# Talking to an Acidic Edge: A Minibinder Against an Aspartic Protease

Our target is a Clan AA aspartic protease from Chloroflexota, and the sequence shown may be one domain of it. The binder is a 78-residue minibinder. Every structure and every binding outcome here is computed, not measured at the bench.

Target sequence: MITGAVNSLRRPTITVALIDEEGEIRSLEAHLDTGFTGELTLPASAIKQLGLPFSATTSFRTASSRLTDFRTYEGEILWHGRRRIIDVLESEVFPLVGVGLLWDNNLSIDFKLGGDVAITELPES

Starting design: MSELERELLRAMADLRAIANAVMALMSPEESAELGRQYRRLRPRARHPEDMDEDELRAFIGRVRALYADFEAKRRALQ

Predicted structure:
Amino acid sequence: MITGAVNSLRRPTITVALIDEEGEIRSLEAHLDTGFTGELTLPASAIKQLGLPFSATTSFRTASSRLTDFRTYEGEILWHGRRRIIDVLESEVFPLVGVGLLWDNNLSIDFKLGGDVAITELPES
Amino acid sequence: MSELERELLRAMADLRAIANAVMALMSPEESAELGRQYRRLRPRARHPEDMDEDELRAFIGRVRALYADFEAKRRALQ
Repeated sequence: MITGAVNSLRRPTITVALIDEEGEIRSLEAHLDTGFTGELTLPASAIKQLGLPFSATTSFRTASSRLTDFRTYEGEILWHGRRRIIDVLESEVFPLVGVGLLWDNNLSIDFKLGGDVAITELPES
Repeated sequence: MSELERELLRAMADLRAIANAVMALMSPEESAELGRQYRRLRPRARHPEDMDEDELRAFIGRVRALYADFEAKRRALQ
């Protein structure tokens, strides 16, 4: 089970454990965003510090139906205590965890200051 | 993009999928060496767009070799 809390800006947050190029665990906070269909976004400075290799340029359609090009990088995280290779989208917004990571999980959020956030794996079948 | 670049992207997607399938069956400790092998695969500062044809072919070969290793590991775990 992954846990987090709702912050003073009313945003559900978790801590993400990323593996840098040296194999060291680096933790950062991210907002959960069910409107983002990808896995994780990070600003360019974090991508550089982690030494993430470039993967591709990918287009996402924004709310205005405009396609916007984004650079993507390969990341490695611990997700439910297991290593997982993910796509990291370069964006200067606060880091986001999207549906790409939340898929096959239950997400529970108590929307109040300091409210509990829980991400629990759904049963296989 | 070039044919070789498309081939590389497809090979990388296949590798990521099989690596994640294997790592999902293992603890962090059991998969640590696989994580190291994966991280060593990629040129850290090089764009695929900046590779010449020989570099691309060599890289594709390394990606496919690692794919085969992960696939063999998956079979052994099932």

Look at how the starting design sits. Helix 1 lays R16 between the target's E74 and D87, with N20 on R84 and I85 and M23 on R83. The loop after it puts P28 on L78 and G81. On helix 2, Y38 meets E74 and I85, while R39 pairs with E76. In the next loop, R42 reaches E74, P53 and F54, R44 pairs with E21, and H47 rests on F54. So the binder brings mostly positive charge to a target surface rich in acids, with some greasy contact between.

## Y38G/R39K/R44S

It is through Y38G/R39K/R44S that the binder is modified, and its predicted affinity for the target falls steeply. The current lead stays. Y38 hydrogen-bonds to the target's E74 and covers I85, R39 pairs with E76, and R44 pairs with E21. The model finds no dependable docking for the mutant, so its new contacts can't be read. Glycine has no side chain to replace the tyrosine's, which probably hurts, but the three mutations come together.

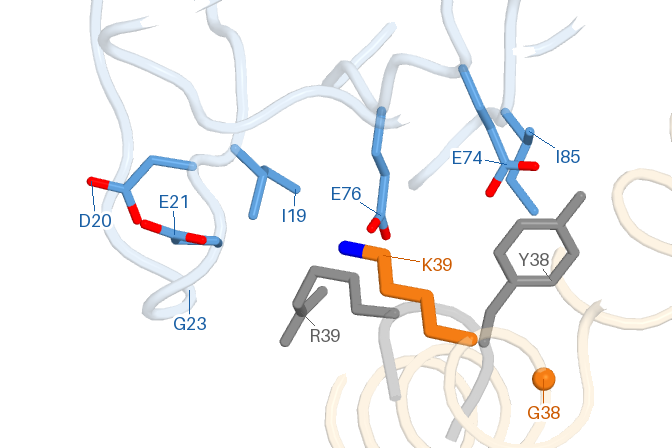
Close-up of Y38G and R39K, old side chains gray and new ones orange, with target residues including E74, E76 and I85 in blue. Only one of the repeated predictions is pictured each time, with dashes for its possible hydrogen bonds; the discussion ignores those that don't recur across predictions.

## M12N/M23K/R42Q

The M12N/M23K/R42Q mutant should, by prediction, bind the target far less avidly than the current lead, which we keep. On helix 1, M12 only grazes E74, while M23 lies against R83. In the loop, R42 has a salt bridge to E74 and a hydrogen bond to the backbone of F54. Again no reliable pose emerges. Lysine at 23 would set positive charge beside the target's R83, a likely handicap.

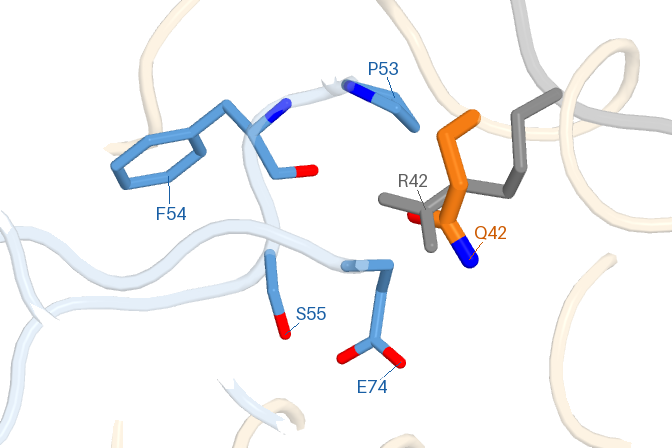
Close-up of R42Q, with the target's P53, F54, S55 and E74.

## A32Y/R44N/H47Q

The binder bearing A32Y/R44N/H47Q is predicted to engage the target far less tightly than the current lead does, so the lead stands. A32, on helix 2, has only slight contact with R83; R44 pairs with E21; H47 covers F54. The mutant's docking is unresolved. Asparagine carries no charge, so the pairing with E21 cannot survive as it was, and that may be part of the cost.

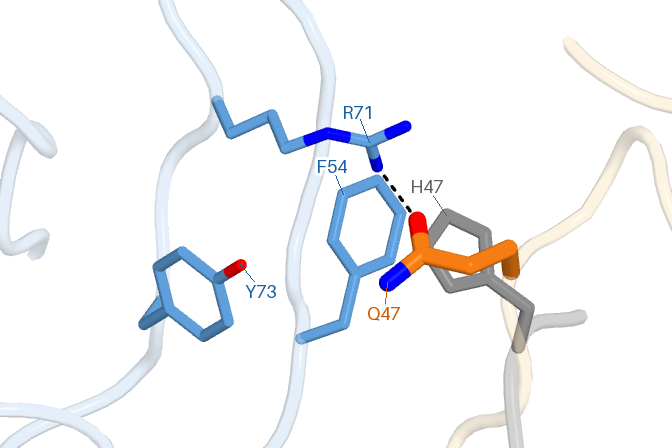
Close-up of H47Q, with the target's F54, R71 and Y73.

## R16L/N20Q/R44H

Binder with R16L/N20Q/R44H — a much weaker predicted hit than the current lead, and it is set aside. R16 bridges E74 and D87 from helix 1. One turn along, N20's side chain hydrogen-bonds to the backbone of I85. The model can't place this mutant with confidence. Leucine is greasy and uncharged, so it presumably leaves two target acids without their partner.

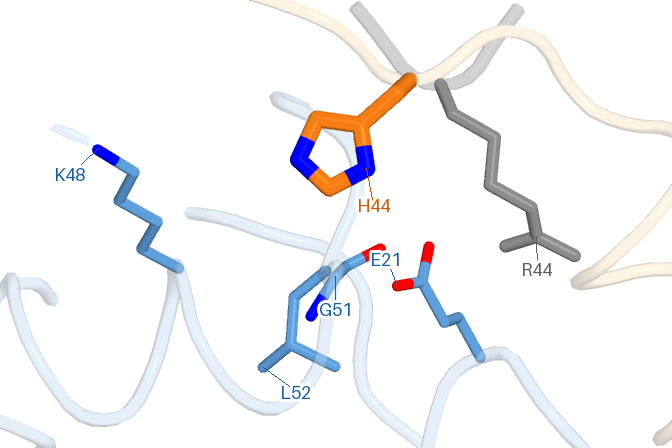
Close-up of R44H, with the target's E21, K48, G51 and L52.

## M23L/H47L/A58E

The thing to know about M23L/H47L/A58E is that it is predicted to strengthen the interaction with the target, plainly so. This mutant becomes the current lead. L23 keeps M23's contact with R83 and adds I85, a sensible match of greasy with greasy. Nearby, R16 gains I86, and A24's backbone hydrogen-bonds to R82. There are losses too: L47 no longer holds F54, and N20 lets go of R84. Position 58, on helix 3, touches nothing before or after. The trio shares the credit.

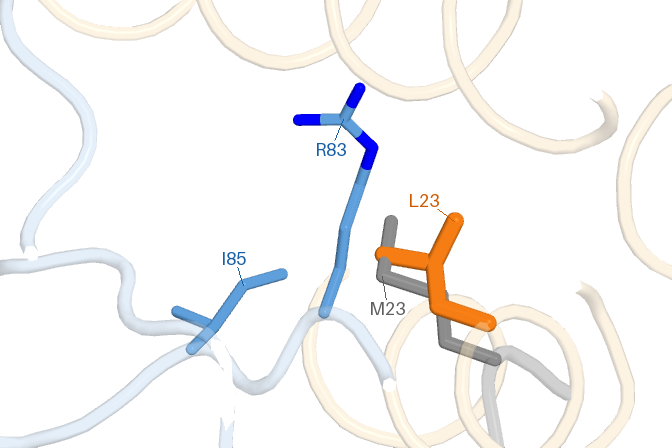
Close-up of M23L, with the target's R83 and I85.

## P28E/R46G/D69G

Once P28E/R46G/D69G is adopted, the binder is expected to bind the target much more loosely, so we go back to the current lead. P28 sits in the loop between helices 1 and 2, against L78 and G81, with its backbone hydrogen-bonded to R83. E28 keeps only a faint touch on G81. A charged side chain is probably a poor stand-in for proline's compact, nonpolar one. A24's bond to R82 goes as well, though R16 now also rests on D87. G46 merely grazes F54, and position 69 stays clear of the target.

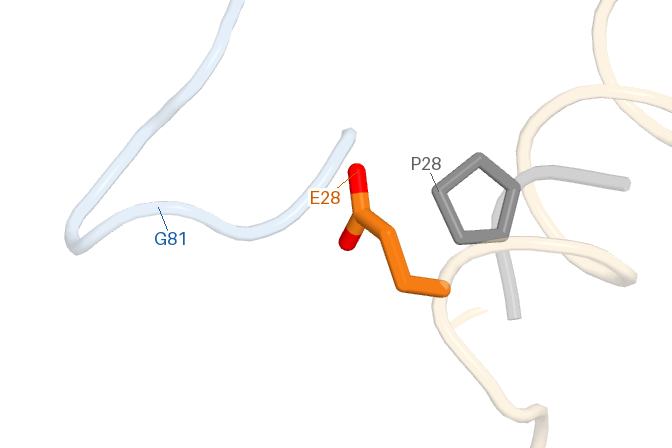
Close-up of P28E, the old binder laid onto the new pose, with the target's G81.

## R16N/S31E/R39N

It is through R16N/S31E/R39N that the binder is modified, and its predicted affinity for the target drops a long way. The current lead holds. R16 pairs with E74 and D87, S31 hydrogen-bonds to R83 from helix 2, and R39 pairs with E76 while covering I19. No trustworthy pose comes back. Two arginines facing acids become neutral asparagines, and that lost charge is a likely contributor.

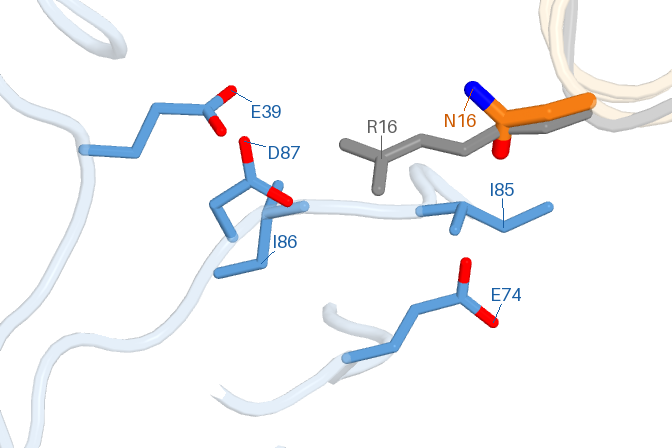
Close-up of R16N, the variant laid onto the earlier design's pose, with the target's E39, E74, I85, I86 and D87.

## L23A/S31T/R46I

The L23A/S31T/R46I mutant should, on the model's account, bind the target far less avidly than the current lead, which remains. This time the pose is readable. A23 still meets R83 but loses I85, as a smaller side chain might. T31 gives up S31's hydrogen bond to R83 and just brushes it. I46 finds P53, where R46 touched nothing, and N20 regains R84. Those gains evidently don't compensate.

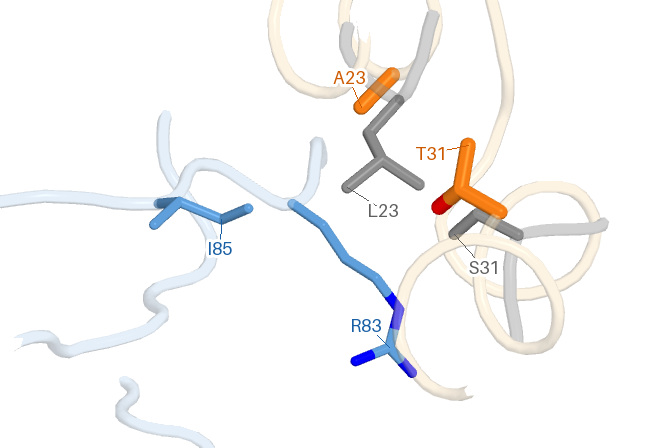
Close-up of L23A and S31T, with the target's R83 and I85.

## N20E/S31A/R42K

The binder bearing N20E/S31A/R42K is predicted to engage the target far less tightly than the current lead does, and is dropped. In the lead, N20 bonds to the backbone of I85, S31 bonds to R83, and R42 holds E74 by salt bridge and by its backbone, while covering P53. The mutant's pose is uncertain. Alanine can't make a side-chain hydrogen bond, so S31's link to R83 must go. Notice that K42 keeps the positive charge, yet the trio still fares badly.

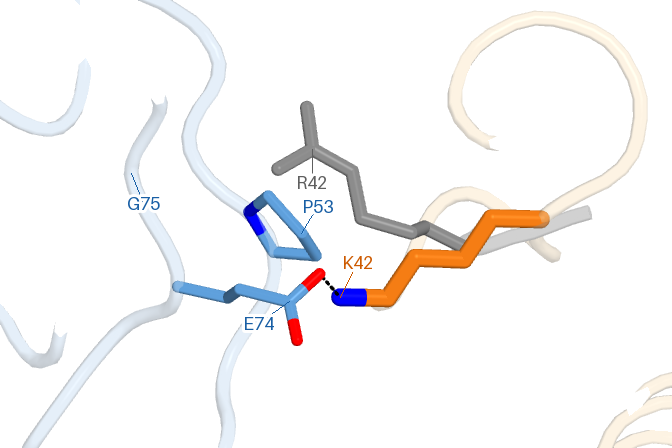
Close-up of R42K, with the target's P53, E74 and G75.

## A24M/Y38R/R42G

Binder with A24M/Y38R/R42G — by prediction, a far weaker hit than the current lead, which we retain. A24 offers its backbone to R82 on helix 1, Y38 meets E74 and I85, and R42 anchors to E74. The model settles on no docking. Glycine removes R42's charge and its reach together, a probable loss, though the other two mutations may matter as much.

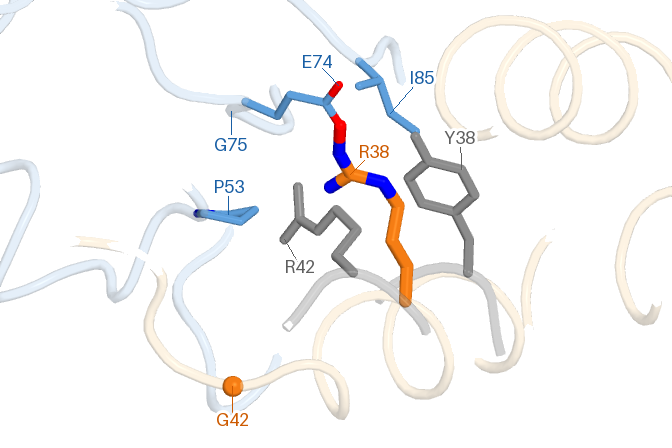
Close-up of Y38R and R42G, with the target's P53, E74, G75 and I85.

## M26E/R39L/R42Y

The thing to know about M26E/R39L/R42Y is that it is predicted to weaken the interaction with the target severely. The current lead survives. L39 lies over E74, G75 and E76, but R39's salt bridge to E76 is gone. Y42 still covers P53 and E74, without R42's salt bridge or hydrogen bond. Contact remains while charge pairing disappears, which likely explains some of the drop. E26 grazes R82 much as M26 does, and both P28's hold on G81 and S31's bond to R83 are lost.

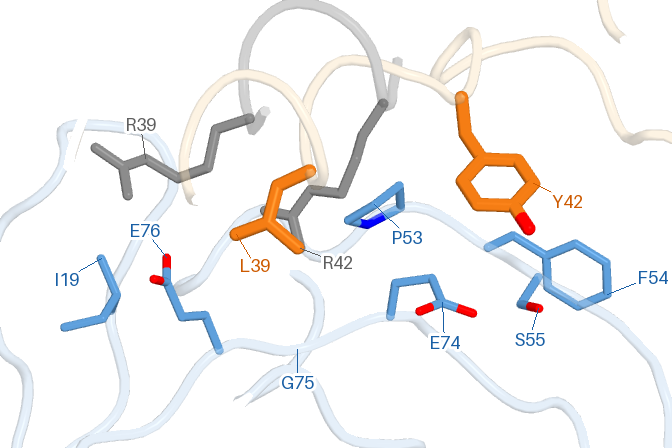
Close-up of R39L and R42Y, with target residues including I19, P53, E74 and E76.

## R16H/N20S/M26V

Once R16H/N20S/M26V is adopted, the binder is expected to bind the target much more loosely, and the current lead stays in place. H16 swaps salt bridges to E74 and D87 for hydrogen bonds, and loses I86. S20 keeps the bond to the backbone of I85 and picks up R84. V26 loses M26's slight touch on R82. The whole pose shifts: L9 finds T58, M12 finds S55 and L47 finds R71, while P28 leaves L78 and G81 and A24 loses R82. With so much moving, no one mutation can be blamed.

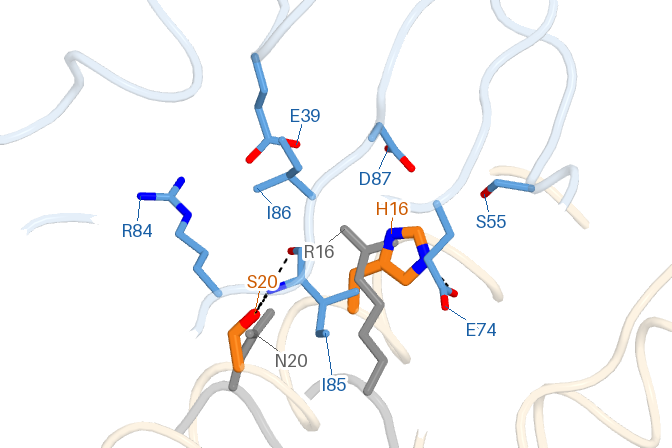
Close-up of R16H and N20S, with target residues including E74, R84, I85 and D87.

## Y38W/R39N/R46V

It is through Y38W/R39N/R46V that the binder is modified, and its predicted affinity for the target falls heavily. We keep the current lead. Y38 bonds to E74 and covers I85, R39 pairs with E76, and R46 is free of the target. The docking can't be resolved. Tryptophan is still aromatic, so the likelier visible cost is N39, which has no charge to offer E76.

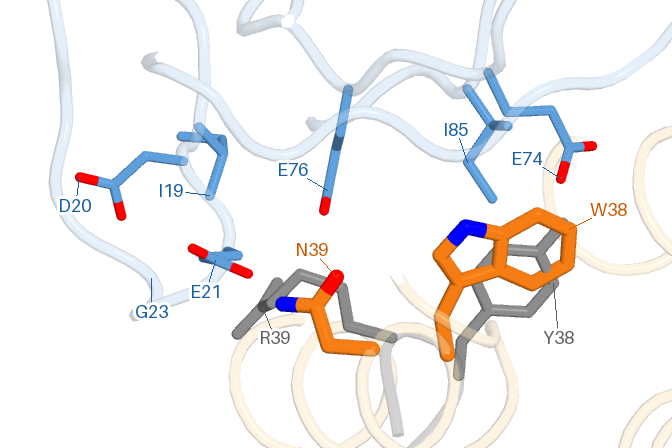
Close-up of Y38W and R39N, with target residues including I19, E74, E76 and I85.

## R16W/R42V/R46L

The R16W/R42V/R46L mutant should, as modelled, bind the target far less avidly than the current lead, so nothing carries forward. R16 and R42 both pair with E74, from helix 1 and from the loop. R46 makes no contact. The mutant has no settled pose. Both replacements facing E74 are uncharged and greasy, presumably a poor match for an acid.

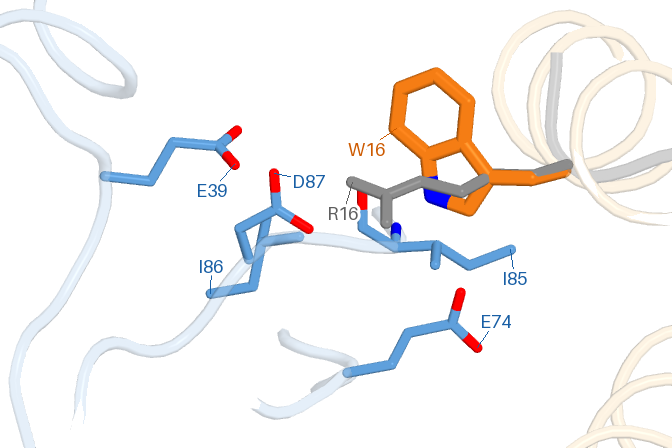
Close-up of R16W, the variant laid onto the earlier design's pose, with the target's E39, E74, I85, I86 and D87.

## A32D/R39E/R42D

The binder bearing A32D/R39E/R42D is predicted to engage the target far less tightly than the current lead does, and the lead is unchanged. R39 pairs with E76 and R42 with E74, while A32 barely reaches R83. No firm pose appears. Here acids replace arginines that face acids, so repulsion is a reasonable suspicion.

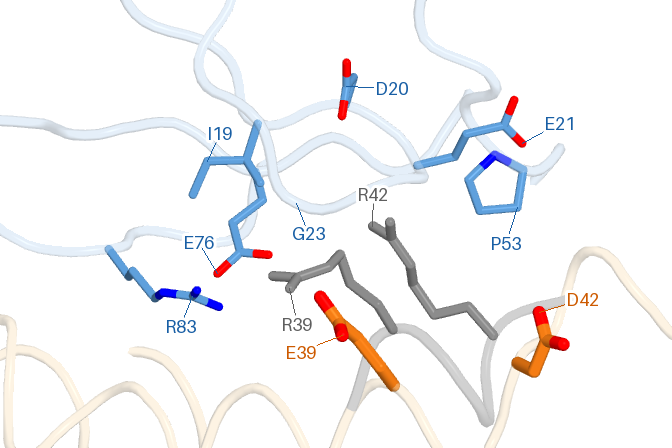
Close-up of R39E and R42D, with target residues including I19, E21, P53 and E76.

## R16K/P28S/R39L

Binder with R16K/P28S/R39L — a far weaker predicted hit than the current lead, which we hold on to. K16 keeps its bridge to D87 and its cover on I85 and I86, but trades E74 for E39. S28 loses every steady contact P28 had, and L39 just skims E76. S31 drops R83, while L9, L47 and P48 pick up A56, R71 and F54. Losing R39's charge beside E76 probably matters, but P28S is an equally open suspect.

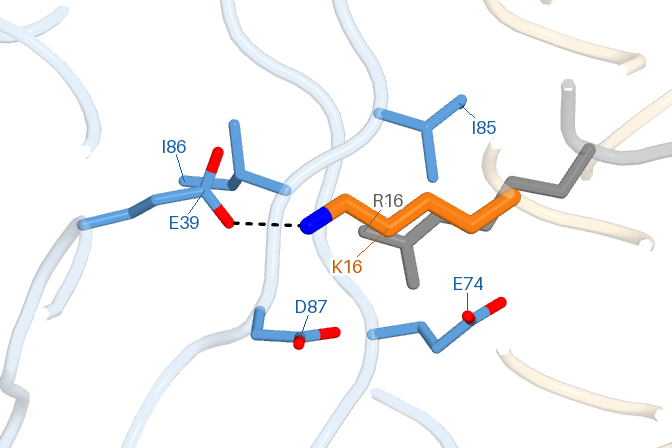
Close-up of R16K, with the target's E39, E74, I85, I86 and D87.

## G35A/R40K/R46K

The thing to know about G35A/R40K/R46K is that it is predicted to strengthen the interaction with the target, a plain gain. It becomes the current lead. On helix 2, A35 now rests on R83, where G35 touched nothing; the added methyl may help. K40 and K46, like the arginines before them, stay off the target, so the contacts explain little more.

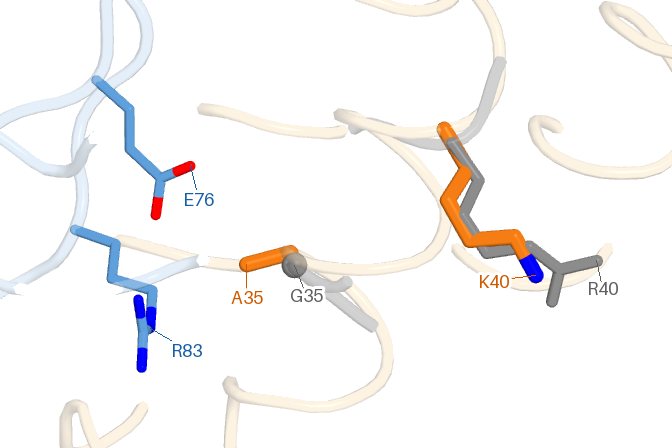
Close-up of G35A and R40K, with the target's E76 and R83.

## Where we end up

The overall best design is this last lead, carrying M23L/H47L/A58E and G35A/R40K/R46K. It is predicted to bind far better than the starting design.

Final design: MSELERELLRAMADLRAIANAVLALMSPEESAELARQYRKLRPRAKLPEDMDEDELREFIGRVRALYADFEAKRRALQ

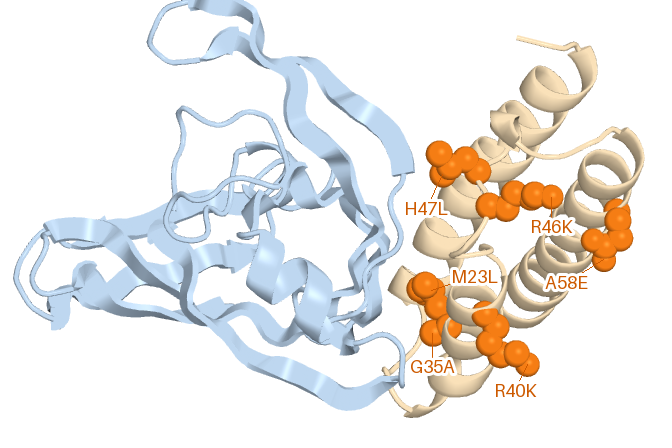
The whole final complex, target pale blue and binder pale orange, with side chains that differ from the start as orange spheres.

## What this target wants

The predictions favor arginine where the target shows its acids: R16 for E74 and D87, R39 for E76, R42 by E74 and P53, and R44 for E21. Neutral or acidic replacements there all sit in losing sets. So does lysine at 16, 39 and 42, so charge alone may not be enough. Since every mutation travels with others, no single position is proven essential.

Between those charges, the predictions favor a greasy side chain at 23, with leucine reaching both R83 and I85; lysine and alanine appear only in losing sets. They also favor keeping P28 against L78 and G81, Y38 on E74 and I85, N20 on the backbone of I85, and S31 on R83. Position 35 accepts a small alanine, and 47 seems able to give up F54 in the right company.

What to avoid, then, is acid facing E74 or E76, lost charge at the arginines, and a polar or charged swap at P28. Treat these as leanings of a model, worth testing one mutation at a time.